Designing a minibinder against a Saccharibacteria protein

The target is the pyridoxamine 5'-phosphate oxidase N-terminal domain-containing protein from unclassified Candidatus Saccharibacteria.

Target sequence: MKRLNGMKWKYSPSPSAVRVAMAALEPTSPKEFLQQATHIIVAVVDDEGKPWAVPLGLKSYKHRTFQWFSAVDTVHSRAIARNPEVAVTAYMADPTYGVCARAHAKKQLTLPGGFALYSAEIYEAWYNTGKRIKTNIDVKDL

Starting binder sequence: DDEEETFEILKDFLIFLVEMSAGGDPDFREDVRDIIEEYLENLENNEEAFKEYLKEVLSDYRELFKDI

Predicted starting complex, target first:
């Protein structure tokens, strides 16, 4: 599949469809926000003991667990193999809101081509609402 | 069902690979996703054929996927 940029678009979404799509992007709780997130930032400690953070597209979020695909030899994948402790951040379109979490990550399933499905299970989380005080989230609610 | 879950993971993995190759335009990526999902319905319940297809896709795009 060499080029998809020239594909013609045959439709225009209605104003009602635009309003429905925008409403779906306004979650009412940290759980609903995470269920709608498309990306997270994962922070690890690299093989020199230094912090490293990477944006990752999510496969899914369900029940306190993020999932994503990565090559097994990336910096973050190698770091997870050494130490499952990671920090995870996801934020809304307004970056003053979001979730900060501590999680344990692991390689969940090996895939062809040197890829794997990774998962990270939240064990500690806070909700940032743009105020100076972060609100602790009971992870049972996630 | 473990086999059904594994097959869905492989379908999501193919979508991930193609979305990465399609660049960052969210609307374009959604249309590509719809096309891929229609294609994958024709491969439904044929996991071995799907695994061979994934190997072929990865062979063609190996350089693009080294850092993800």
């Amino acid at each position: 599949m060499k080029r998809l940029n020239g594909m013609k678009w045959k439709y225009s979404p209605s104003p009602s469809a635009v309003r429905v799509a925008m409403a779906a992007l306004e979650p009412t709780s940290p759980k609903e926000f995470l269920q709608q997130a498309t990306h997270i930032i994962v922070a690890v400690v690299d093989d020199e003991g230094k912090p490293w953070a990477v944006p990752l597209g999510l496969k899914s979020y369900k029940h306190r667990t993020f999932q994503w695909f990565s090559a097994v030899d990336t910096v973050h994948s190698r770091a997870i193999a050494r130490n499952p402790e990671v920090a995870v951040t996801a934020y809304m379109a307004d970056p003053t809101y979001g979730v900060c979490a501590r999680a344990h990550a692991k390689k969940q399933l090996t895939l062809p081509g040197g890829f794997a499905l990774y998962s990270a299970e939240i064990y500690e989380a806070w909700y940032n609402t743009g105020k100076r005080i972060k609100t602790n989230i009971d992870v049972k609610d996630l | 069902d473990d086999e059904e879950e594994t097959f869905e993971i492989l379908k999501d993995f193919l979508i991930f690979l193609v979305e990465m190759s399609a660049g960052g335009d969210p609307d374009f990526r959604e249309d590509v996703r719809d096309i891929i999902e229609e294609y994958l319905e024709n491969l439904e319940n044929n996991e071995e054929a799907f695994k061979e297809y994934l190997k072929e896709v990865l062979s063609d795009y190996r350089e693009l996927f080294k850092d993800i």

Every structure and outcome here is predicted by computation rather than measured.

1. Problem: What does I68V, at the binder's C-terminal tip, do to the starting design? Solution: The variant is about level by the score. The pose shifts, but valine keeps isoleucine's hydrogen bond with target A71. That bond joins the two backbones, which may be why trimming the side chain matters little. The starting design remains the current lead.

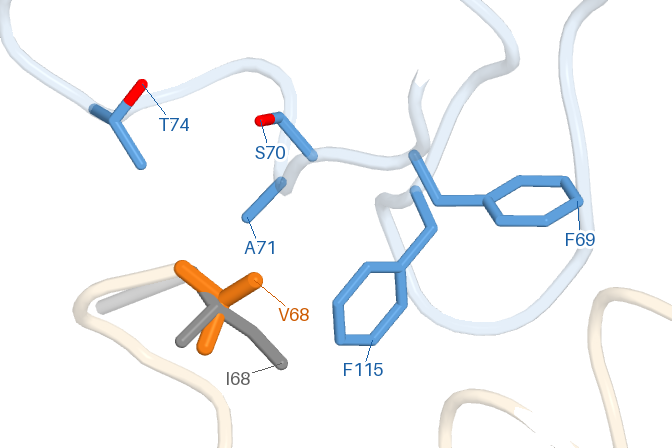
I68V, with the old side chain in gray, the new one in orange, and target F69, S70, A71, T74 and F115 in blue. Only one of the repeated predictions is pictured each time, with dashes for its possible hydrogen bonds; only those that persist from model to model count as bonds in the text.

2. Problem: How does D12L/F16Y/L17V/I68F, spanning helix 1 and the binder's tip, fare? Solution: It is far inferior by the score. In the current lead, binder D12 forms a salt bridge with target K59, while binder F16, L17 and I68 meet target F69, F115 and A71, respectively. The variant cannot be placed reliably on the target. Leucine cannot form the salt bridge, but any of the replacements could contribute to the loss.

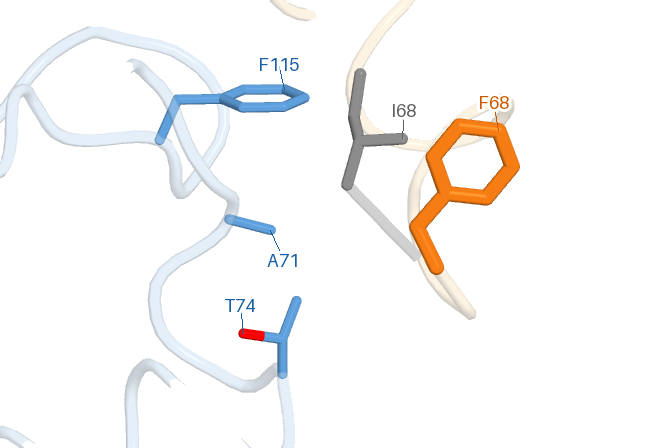
I68F near target A71, T74 and F115, with the variant laid onto the earlier design's pose.

3. Problem: What happens with F16D in helix 1? Solution: By the score, this variant is inferior. Binder F16 rests against target F69, and with aspartate there no dependable pose emerges. A short, charged side chain is probably a poor substitute for a ring against this aromatic surface.

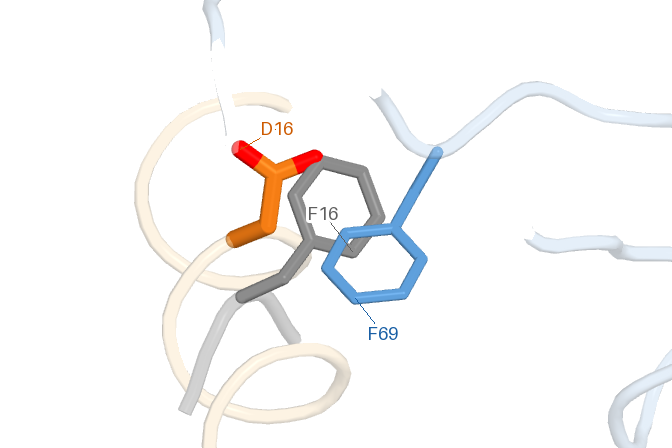
F16D beside target F69.

4. Problem: Does L10W in helix 1 make a difference? Solution: The score is essentially unchanged, and the replacement is not kept. Binder L10 only grazes target L111, whereas the larger tryptophan lies against target L111 and P112. Extra nonpolar contact at this position brings no evident benefit.

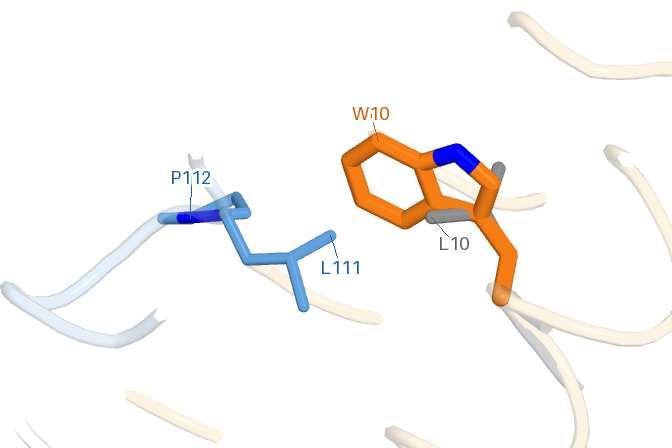
L10W near target L111 and P112, with the old binder laid onto the new pose.

5. Problem: What comes of I9V/F13R, both in helix 1? Solution: The pair is far inferior by the score. Binder I9 sits against target F69, L109 and L117, and binder F13 against target F69, L111 and F115, but the variant has no trustworthy placement. Putting a charge into this hydrophobic patch is a plausible cause, although the shorter valine may also cost packing.

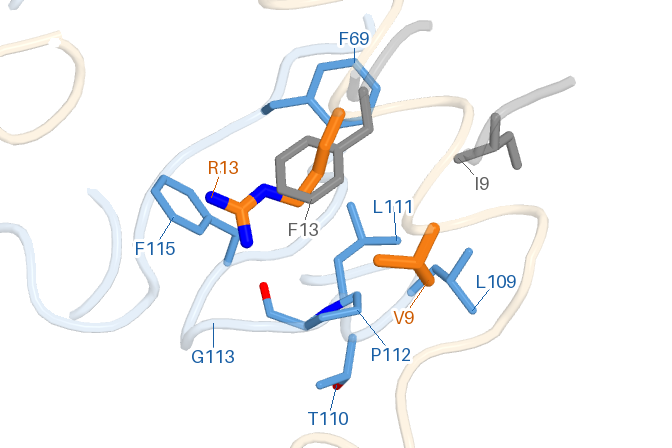
I9V/F13R near target F69, L109, L111 and F115, with the variant laid onto the earlier design's pose.

6. Problem: How does F13L/I68T, in helix 1 and at the tip, compare? Solution: It is inferior by the score. The pose becomes uncertain, so neither binder position 13's hydrophobic contacts nor the tip's bond to target A71 can be confirmed. Leucine may fill the space by target F69, L111 and F115 less well than a ring, but its effect cannot be separated from threonine's.

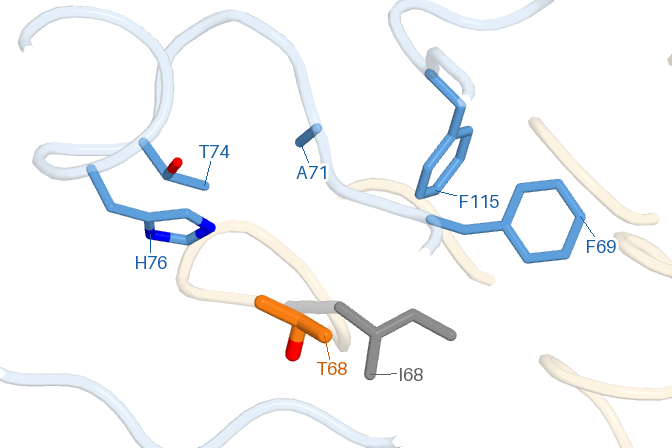
I68T with target F69, A71, T74, H76 and F115.

7. Problem: What is the effect of E19N/A22V/I35T/Y39M, across helix 1, the following loop and helix 2? Solution: This variant is superior by the score and becomes the current lead. Binder I35 lay against target M7 and binder Y39 had no stable partner; in a shifted pose, T35 and M39 both meet target P112. Binder E38 joins them, and binder M20 reaches target F115, while binder L58 leaves target P112 and binder F65 leaves target F115. Binder positions 19 and 22 make no lasting contact before or after. Gathering helix 2 around the proline ring may explain the gain, though no single replacement can be credited.

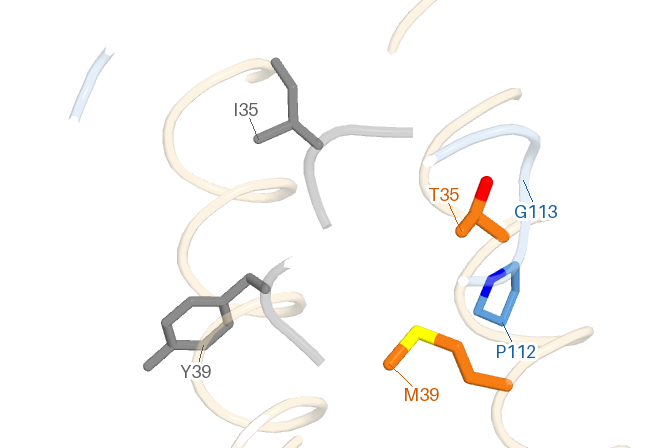
I35T/Y39M near target P112 and G113, with the old binder laid onto the new pose.

8. Problem: What does G24A do in the loop after helix 1? Solution: It is superior by the score and is carried forward. Neither residue holds a contact with the target, so contacts do not explain the result. Alanine allows fewer backbone shapes than glycine and might steady the loop.

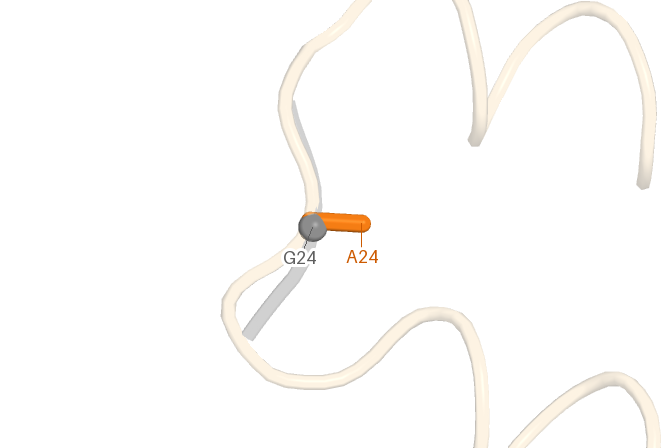
G24A, with the old binder laid onto the new pose and no target residue close enough to draw.

9. Problem: Where does R33K/L58A, in helices 2 and 3, stand? Solution: The variant is inferior to the current lead by the score. The pose moves, although neither position engages the target consistently before or after. One possibility is that losing the leucine's bulk loosens the binder's own helical packing.

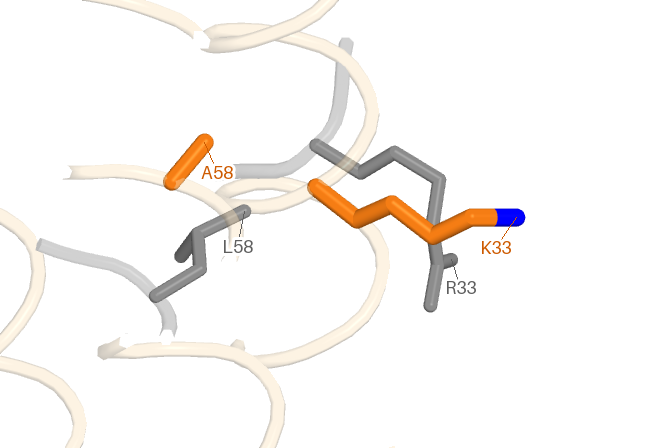
R33K/L58A, with the old binder laid onto the new pose and no target residue within drawing range.

10. Problem: What follows from D25G/D31L, in the loop after helix 1 and in helix 2? Solution: Superior by the score, this variant becomes the current lead. Neither aspartate had a steady partner on the target. Binder G25 has none either, while binder L31 brushes target G113 and F115, and binder M20 loses its contact with target F115. Removing charge near a nonpolar surface may help, as may a more flexible turn, but the two are not tested apart.

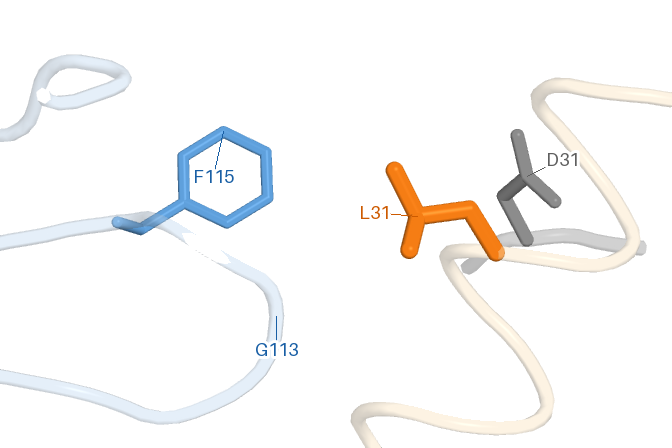
D31L beside target G113 and F115.

11. Problem: How does the binder respond to L10F/T35K, in helices 1 and 2? Solution: The result is far inferior by the score. Binder F10 presses on target L111, which leucine only skimmed. Binder T35 lay against target P112 and G113, whereas K35 meets target G113 and F115 in a shifted pose, and binder E38 also loses target P112. Drawing helix 2 away from the proline may be the cost, though either replacement could be responsible.

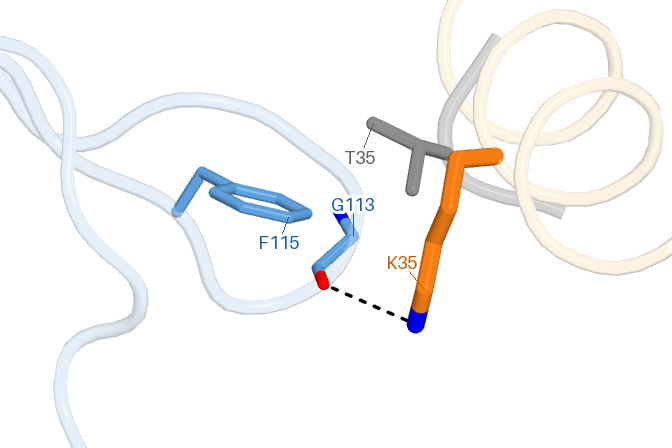
T35K near target G113 and F115, with the old binder laid onto the new pose.

12. Problem: What does E5I, early in helix 1, bring? Solution: It is inferior by the score. Binder E5 had no persistent contact, and isoleucine now reaches target L109. As the pose shifts, binder L31 settles on target F115, but binder I9 loses target F69 and L117. The new contacts seem not to repay the loss of the established ones.

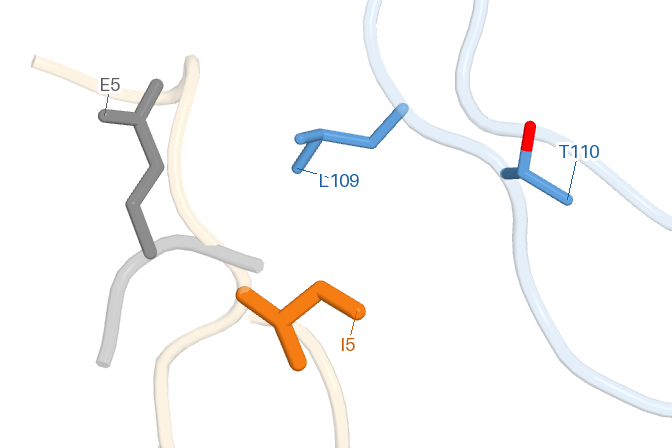
E5I beside target L109 and T110.

13. Problem: How does F16M/E38L, in helices 1 and 2, turn out? Solution: By the score, it is far inferior. Binder M16 still touches target F69 and F115, as phenylalanine did, but binder L38 lacks glutamate's contact with target P112, and the pose changes. The loss of aromatic packing, of the proline contact, or of both may account for the drop.

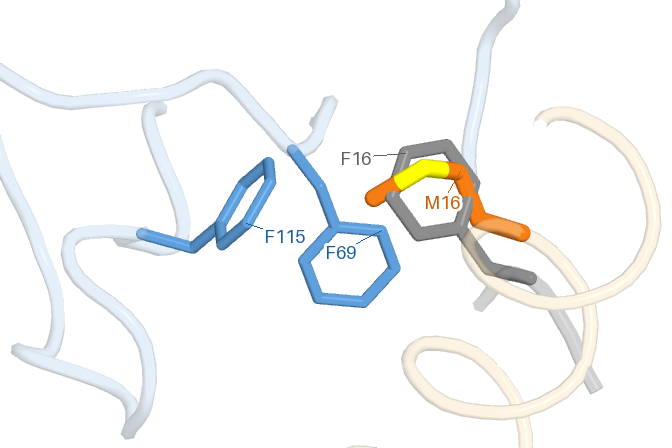
F16M near target F69 and F115, with the old binder laid onto the new pose.

14. Problem: What results from L17T in helix 1? Solution: This single replacement is far inferior by the score. Binder L17 leans on target F115, while threonine finds no stable partner. The pose shifts, and binder I9 loses target F69. A smaller, polar side chain probably covers the ring poorly, and threonine is also less suited to a helix.

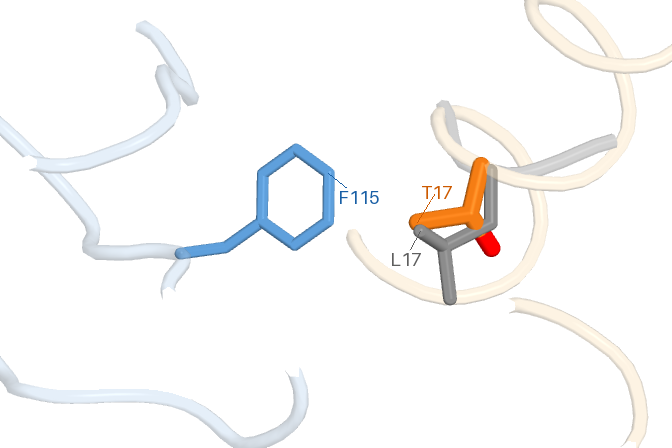
L17T beside target F115.

15. Problem: What does N42M do in helix 2? Solution: The variant is superior by the score and takes over as the current lead. Binder N42 had no regular contact, whereas methionine lies against target P112, and binder M20 regains target F115. A longer, flexible, nonpolar side chain appears to suit the proline ring better than a short amide does.

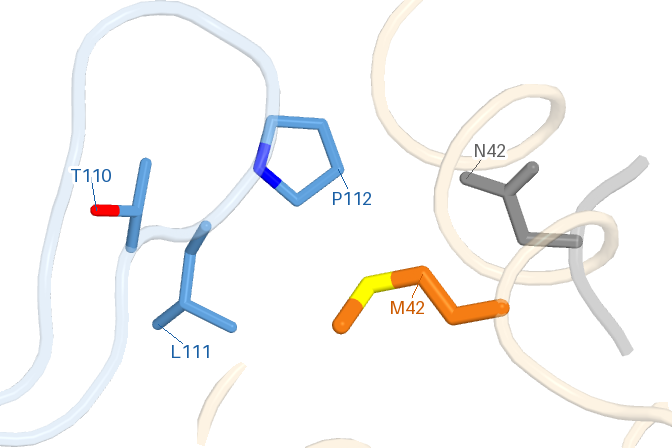
N42M with target T110, L111 and P112.

16. Problem: How does V57E/D60K, in helix 3, fare? Solution: It is far inferior by the score. Neither position holds on to the target in either design, yet the pose shifts, with binder L31 settling on target F115 and binder M20 leaving it. The effect is probably indirect, perhaps through altered charge or packing within the binder.

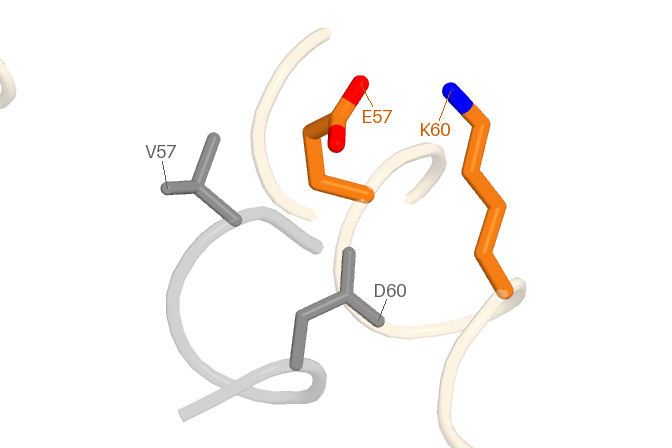
V57E/D60K, with the old binder laid onto the new pose and no target residue near enough to draw.

The best design overall is variant 15, which carries E19N/A22V/G24A/D25G/D31L/I35T/Y39M/N42M. It is far superior to the starting design by the score, and its interface is predicted with confidence.

Final binder sequence: DDEEETFEILKDFLIFLVNMSVGAGPDFRELVRDTIEEMLEMLENNEEAFKEYLKEVLSDYRELFKDI

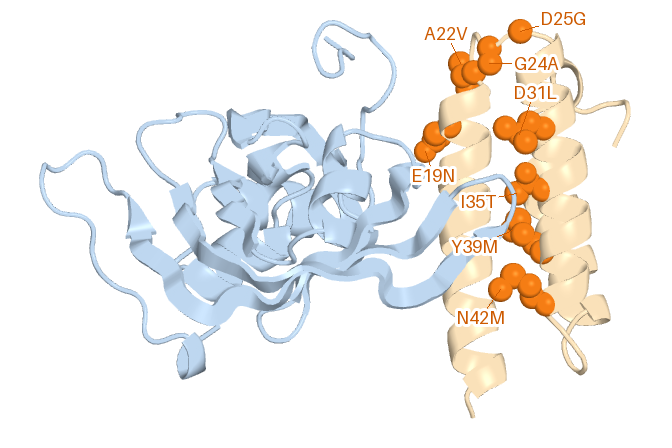
The whole final complex, with the target in pale blue, the binder in pale orange, and side chains that differ from the start as orange spheres.

The predictions favor a binder that covers the target's hydrophobic strand residues F69, L109, L111, F115 and L117 with one face of helix 1. That face has aliphatic side chains at binder I9 and L17 and aromatic rings at F13 and F16. Binder D12 adds a salt bridge to target K59, and binder M20 and F28 help cover target F115. Single replacements support keeping binder F16 and L17, while the case for I9, D12 and F13 rests on contacts and combined replacements.

On helix 2, the predictions favor surrounding target P112 with binder T35, E38, M39 and M42, which combine a small side chain beside target G113 with longer, flexible ones. Among these, only the benefit of M42 is isolated. Away from the interface, alanine is favored over glycine at binder position 24.

The predictions disfavor aspartate at binder position 16, threonine at 17 and isoleucine at 5, which suggests keeping the center of the face large and nonpolar and not adding edge contacts at its expense. Positive charges at binder positions 13 and 35 and the replacements tried in helix 3 also look best avoided, although each appears only alongside another change.